Researcher: The target is translation elongation factor-like protein: MAEKEKIEGKPIGKVTHYFGNIEVAVIKLTDKLKAGDTIRIIGGETDFNQVVDSMEVEHQKIKEAKKGDSVGLKVSQKVREDYKVFKV

The starting minibinder is: MSVLEAAKEEIKREVKREVPGVPDKEIEDMFEYQVVMGRGGEFLRAIQSGDKEAIRRFFPSVLSTILEKLREQQ

Modeller: All structures and outcomes here are computed predictions, and none comes from an experiment.

Researcher: What does Lys25Ser/Met37Trp/Arg39His do to the binder?

Modeller: It is predicted to be deleterious, so the starting design remains the parent. Met37 rests against target Val26, His59, Ser70 and Val71. Trp37 keeps only Val26 and reaches Phe19, while binder Val36 loses target His17 and Phe19. Ser25 gains contact with target Asn21, and position 39 stays peripheral. The bulky indole may displace its neighbour, though no edit is isolated.

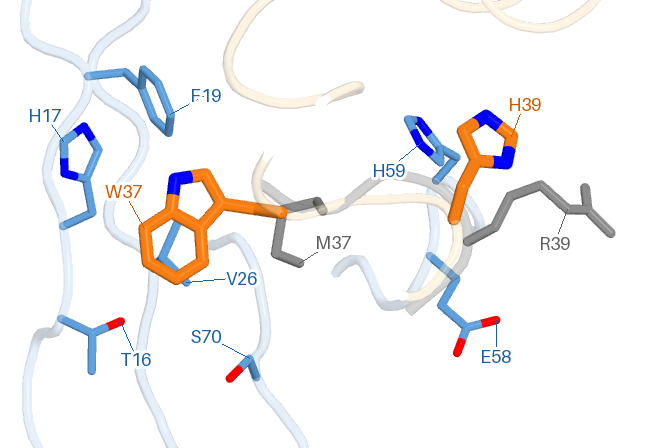
Met37Trp and Arg39His near target Phe19, Val26 and His59, with old side chains gray, new ones orange and target residues blue. Throughout, dashed lines are the polar contacts of just the one model drawn; the text follows the consensus of the predictions, so the two can differ.

Researcher: And Asp29Ile/Gly40Leu?

Modeller: This mutant is far less likely to bind, by the model, and has no reliable pose. Binder Asp29 hydrogen-bonds to the backbone of target Gly20 and Asn21, and to the Asn21 side chain, which isoleucine's side chain cannot do. Gly40 only grazes target Glu58, so the lost bonds seem the likelier cause.

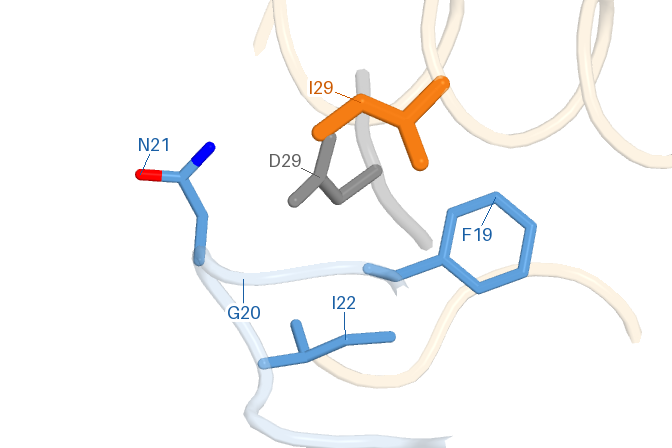
Asp29Ile overlaid on the parent's pose, beside target Phe19, Gly20, Asn21 and Ile22.

Researcher: What about Gln34Asp/Phe59Tyr?

Modeller: It is predicted to be neutral and is not kept. Like glutamine, Asp34 touches and hydrogen-bonds to target His59. Binder position 59 makes no lasting contact with either ring in place.

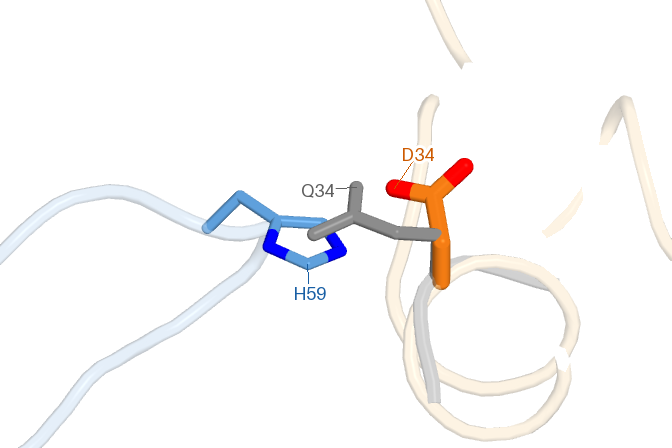
Gln34Asp beside target His59.

Researcher: How does Glu26His/Tyr33Thr/Arg39His fare?

Modeller: It is far inferior by the score, with no dependable placement. Binder Tyr33 nestles among target Phe19, Val24, Val26, His59 and Gly72 and hydrogen-bonds to Glu56. Threonine is probably too small for this largely hydrophobic patch. Binder Glu26 and Arg39 only brush the target, though their edits may contribute.

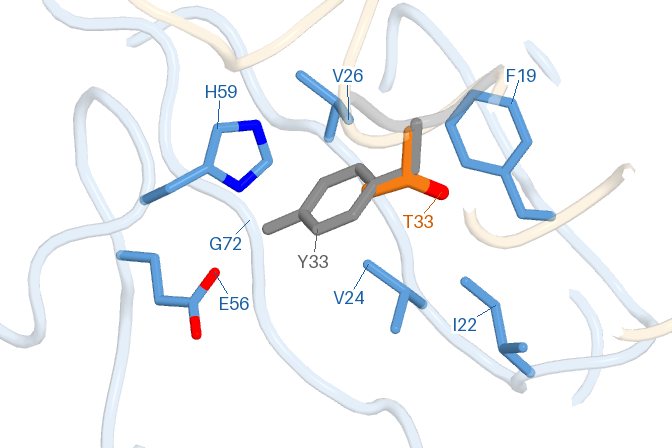
Tyr33Thr overlaid on the parent's pose, among target Phe19, Val24, Val26 and Glu56.

Researcher: And Tyr33Phe?

Modeller: It is level with the parent by the score, so tyrosine stays. Phe33 retains target Phe19, Val24, Val26 and Gly72 but gives up His59 and the bond to Glu56. The ring apparently matters more than the hydroxyl.

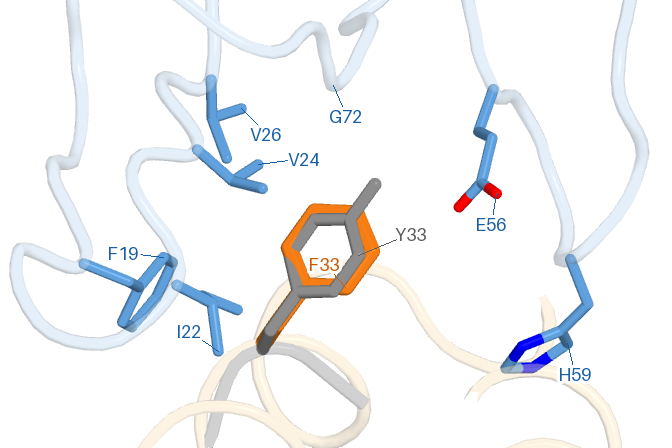
Tyr33Phe among target Phe19, Val24, Val26, Glu56 and Gly72.

Researcher: What happens with Lys25Glu/Met30Tyr/Val36Pro?

Modeller: It is predicted to be strongly deleterious, and its pose is uncertain. In the parent, Lys25 skims target Asn21, Met30 meets target Ile22, and Val36 covers target His17 and Phe19. Proline lacks the backbone NH that helices use and may distort this one, but the edits cannot be separated.

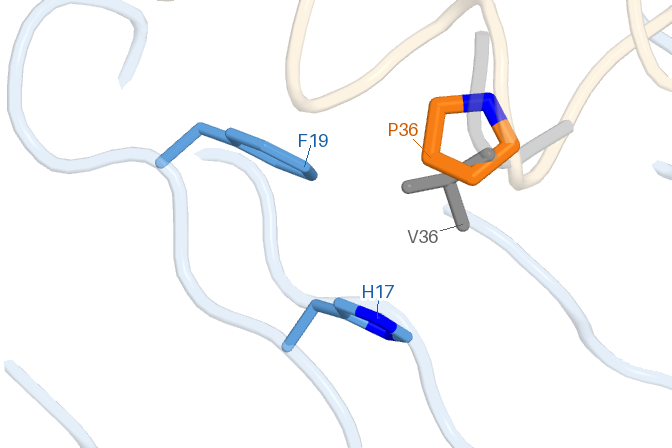
Val36Pro overlaid on the parent's pose, beside target His17 and Phe19.

Researcher: And Asp29Val/Tyr33Ala?

Modeller: By the model, it is much less likely to bind, and no convincing pose emerges. It removes both the carboxylate that bonds to the target's Gly20–Asn21 loop and the ring over target Val24 and Val26. Either loss might be enough.

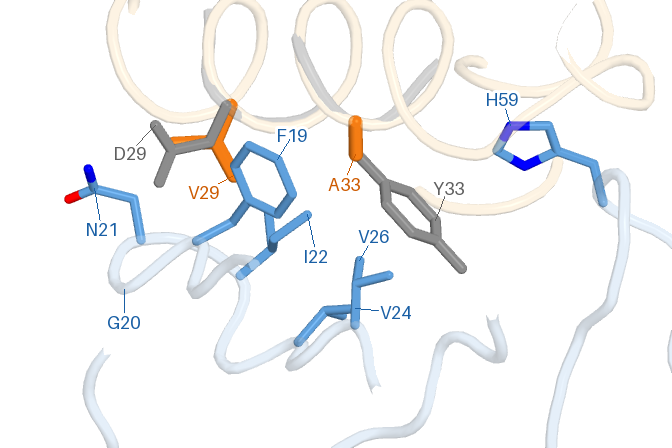
Asp29Val and Tyr33Ala overlaid on the parent's pose, near target Gly20, Asn21, Val24 and Val26.

Researcher: What of Glu32Asn/Val36Thr/Arg39Gln?

Modeller: This mutant is inferior by the score, and its contacts are uncertain. Binder Glu32 and Val36 both lean on target Phe19, while binder Arg39 is marginal. Shortening one side chain and making the other polar may suit that ring poorly.

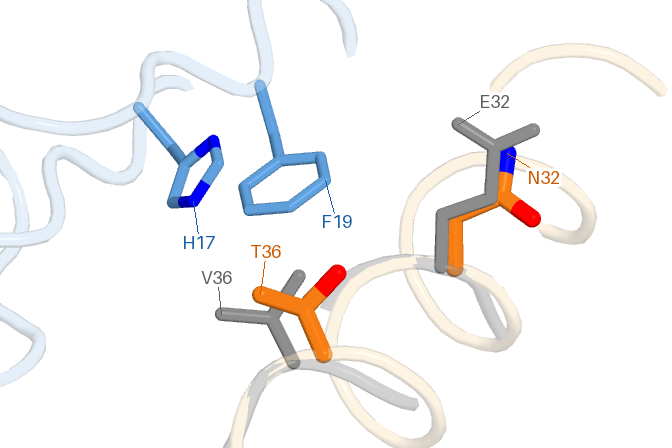
Glu32Asn and Val36Thr beside target His17 and Phe19.

Researcher: How about Tyr33Met?

Modeller: That edit is predicted to be deleterious, leaving no trustworthy pose. Methionine is hydrophobic but flexible. Since phenylalanine is tolerated, the patch around target Phe19, Val24 and Val26 seems to prefer a flat, rigid ring.

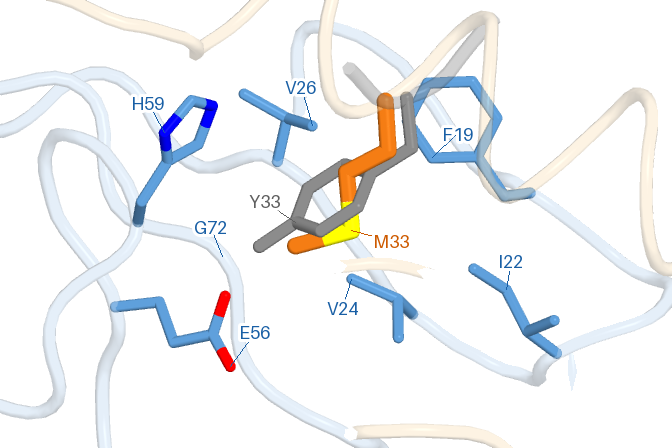
Tyr33Met among target Phe19, Val24, Val26 and Gly72.

Researcher: And Glu32Val?

Modeller: It is far inferior by the score and cannot be placed reliably. Glutamate can lay its methylene groups against target Phe19. Valine is short, beta-branched and less comfortable in a helix, so reach or helix stability may suffer.

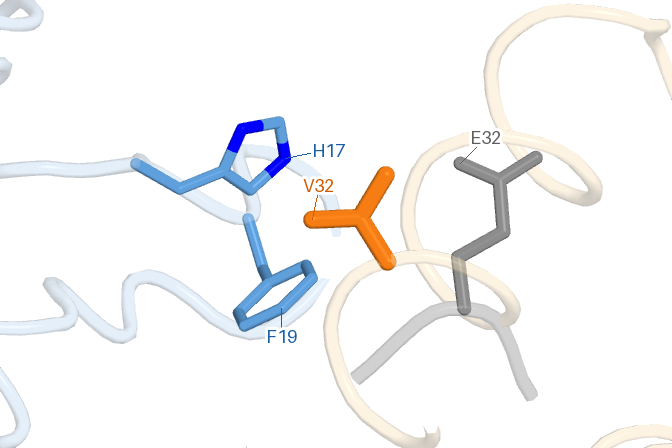
Glu32Val beside target His17 and Phe19.

Researcher: What does Gln34Asp/Arg39Gly do?

Modeller: It is about as likely to bind as the parent, by the model, and is set aside. Asp34 again preserves the hydrogen bond to target His59. Binder position 39 trades a faint touch on target Glu58 for one on His59, so the arginine looks dispensable.

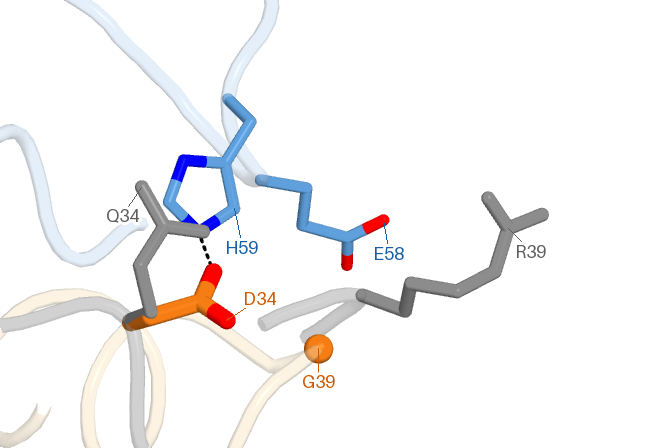
Gln34Asp and Arg39Gly near target Glu58 and His59.

Researcher: And Glu26Lys/Glu32Met?

Modeller: This mutant is predicted to be beneficial and becomes the parent. Glu26 hardly reaches target Asn21 and Ile22, whereas Lys26 settles against Ile22. Met32 keeps the contact with target Phe19, and binder Tyr33 loses target His59. Both new side chains offer long nonpolar stretches to hydrophobic partners, so either could explain the gain.

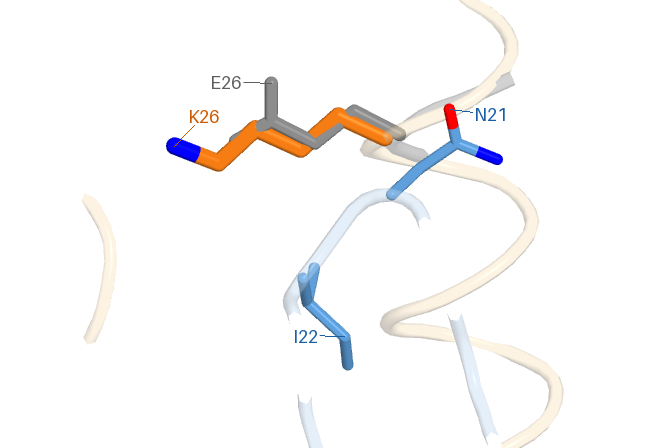
Glu26Lys beside target Asn21 and Ile22.

Researcher: How does Arg39Gly/Gly40Asn/Phe58Glu fare?

Modeller: It is superior by the score, and all three edits carry forward. Gly39 drops arginine's faint contact with target Glu58, which Asn40 grazes just as glycine does. The binder's own position 58 has no steady contact before or after. Binder Met37 gains target Val57, but the contacts do not clearly explain the result.

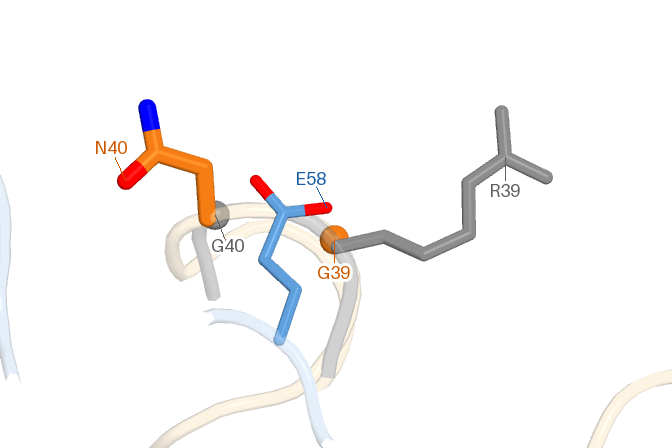
Arg39Gly and Gly40Asn near target Glu58.

Researcher: What about Met32Asp?

Modeller: By the model, it is less likely to bind, so methionine stays. Asp32 still meets target Phe19, and binder Asn40 gains fuller contact with target Glu58. Aspartate holds its charge on a short stalk and probably offers the ring less nonpolar surface.

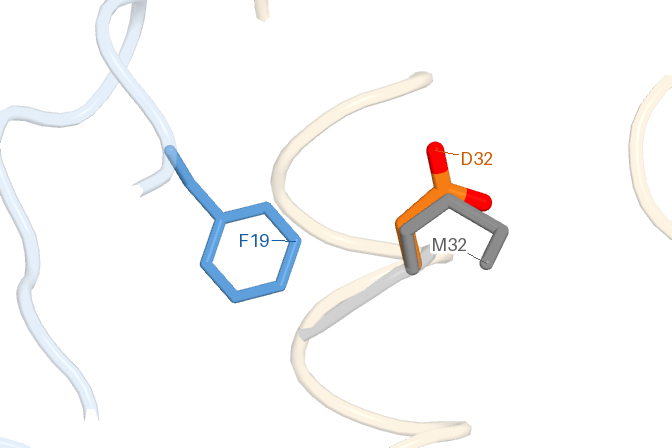
Met32Asp beside target Phe19.

Researcher: And Lys26Leu/Met37Phe?

Modeller: It is predicted to be strongly deleterious, with no credible pose, and is dropped. In the parent, Lys26 contacts target Ile22, and Met37 fits against target Val26, Val57 and Val71. A rigid ring may fit poorly there, as the Trp37 mutant also suggests, but neither ring is tested alone.

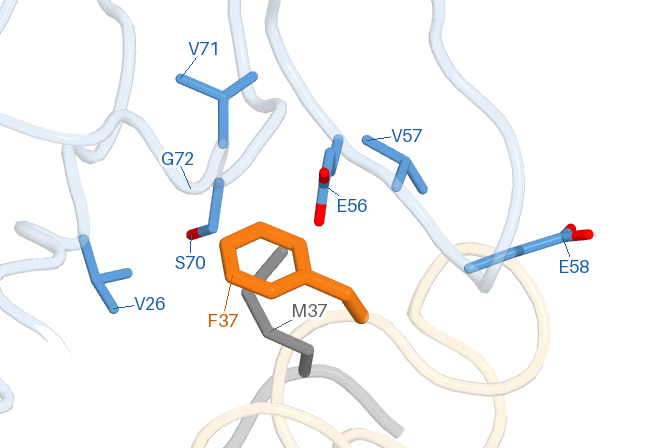
Met37Phe among target Val26, Val57, Ser70 and Val71.

Researcher: What does Thr65Arg do?

Modeller: The mutant is more likely to bind, by the model, and becomes the parent. Thr65 has no stable contact, whereas Arg65 reaches from the binder's fourth helix to lie against target His59. That added contact seems to outweigh binder Met37 losing target Val57.

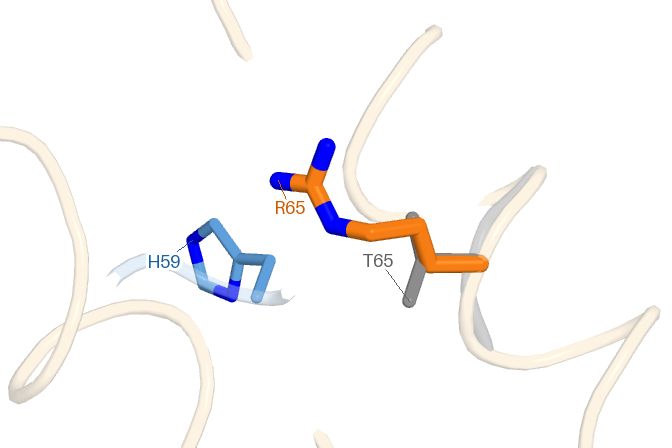
Thr65Arg beside target His59.

Researcher: Which design is best overall?

Modeller: The one carrying Glu26Lys/Glu32Met/Arg39Gly/Gly40Asn/Phe58Glu/Thr65Arg. It is far superior to the start by the score, with a confidently predicted interface.

Its sequence is: MSVLEAAKEEIKREVKREVPGVPDKKIEDMFMYQVVMGGNGEFLRAIQSGDKEAIRREFPSVLSRILEKLREQQ

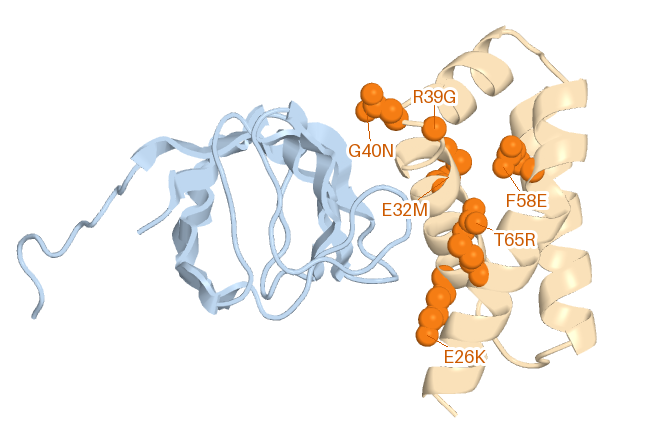
The whole final complex, with the target pale blue, the binder pale orange and side chains that differ from the start as orange spheres.

Researcher: What does this target want from a binder?

Modeller: The predictions favor a helix covering target Phe19, Val24 and Val26. On the binder, that means an aromatic ring at 33, Asp29 to bond with the target's Gly20–Asn21 loop, and a long, flexible side chain such as methionine at 32. Nonpolar Val36 and Met37 complete the patch. At the edges, binder Lys26 meets target Ile22, while Arg65 and either glutamine or aspartate at 34 engage target His59.

They disfavor valine or aspartate at 32 and nonaromatic residues at 33. On the weaker evidence of combined edits, they also argue against hydrophobic residues at 29, proline or threonine at 36, and bulky rings at 37.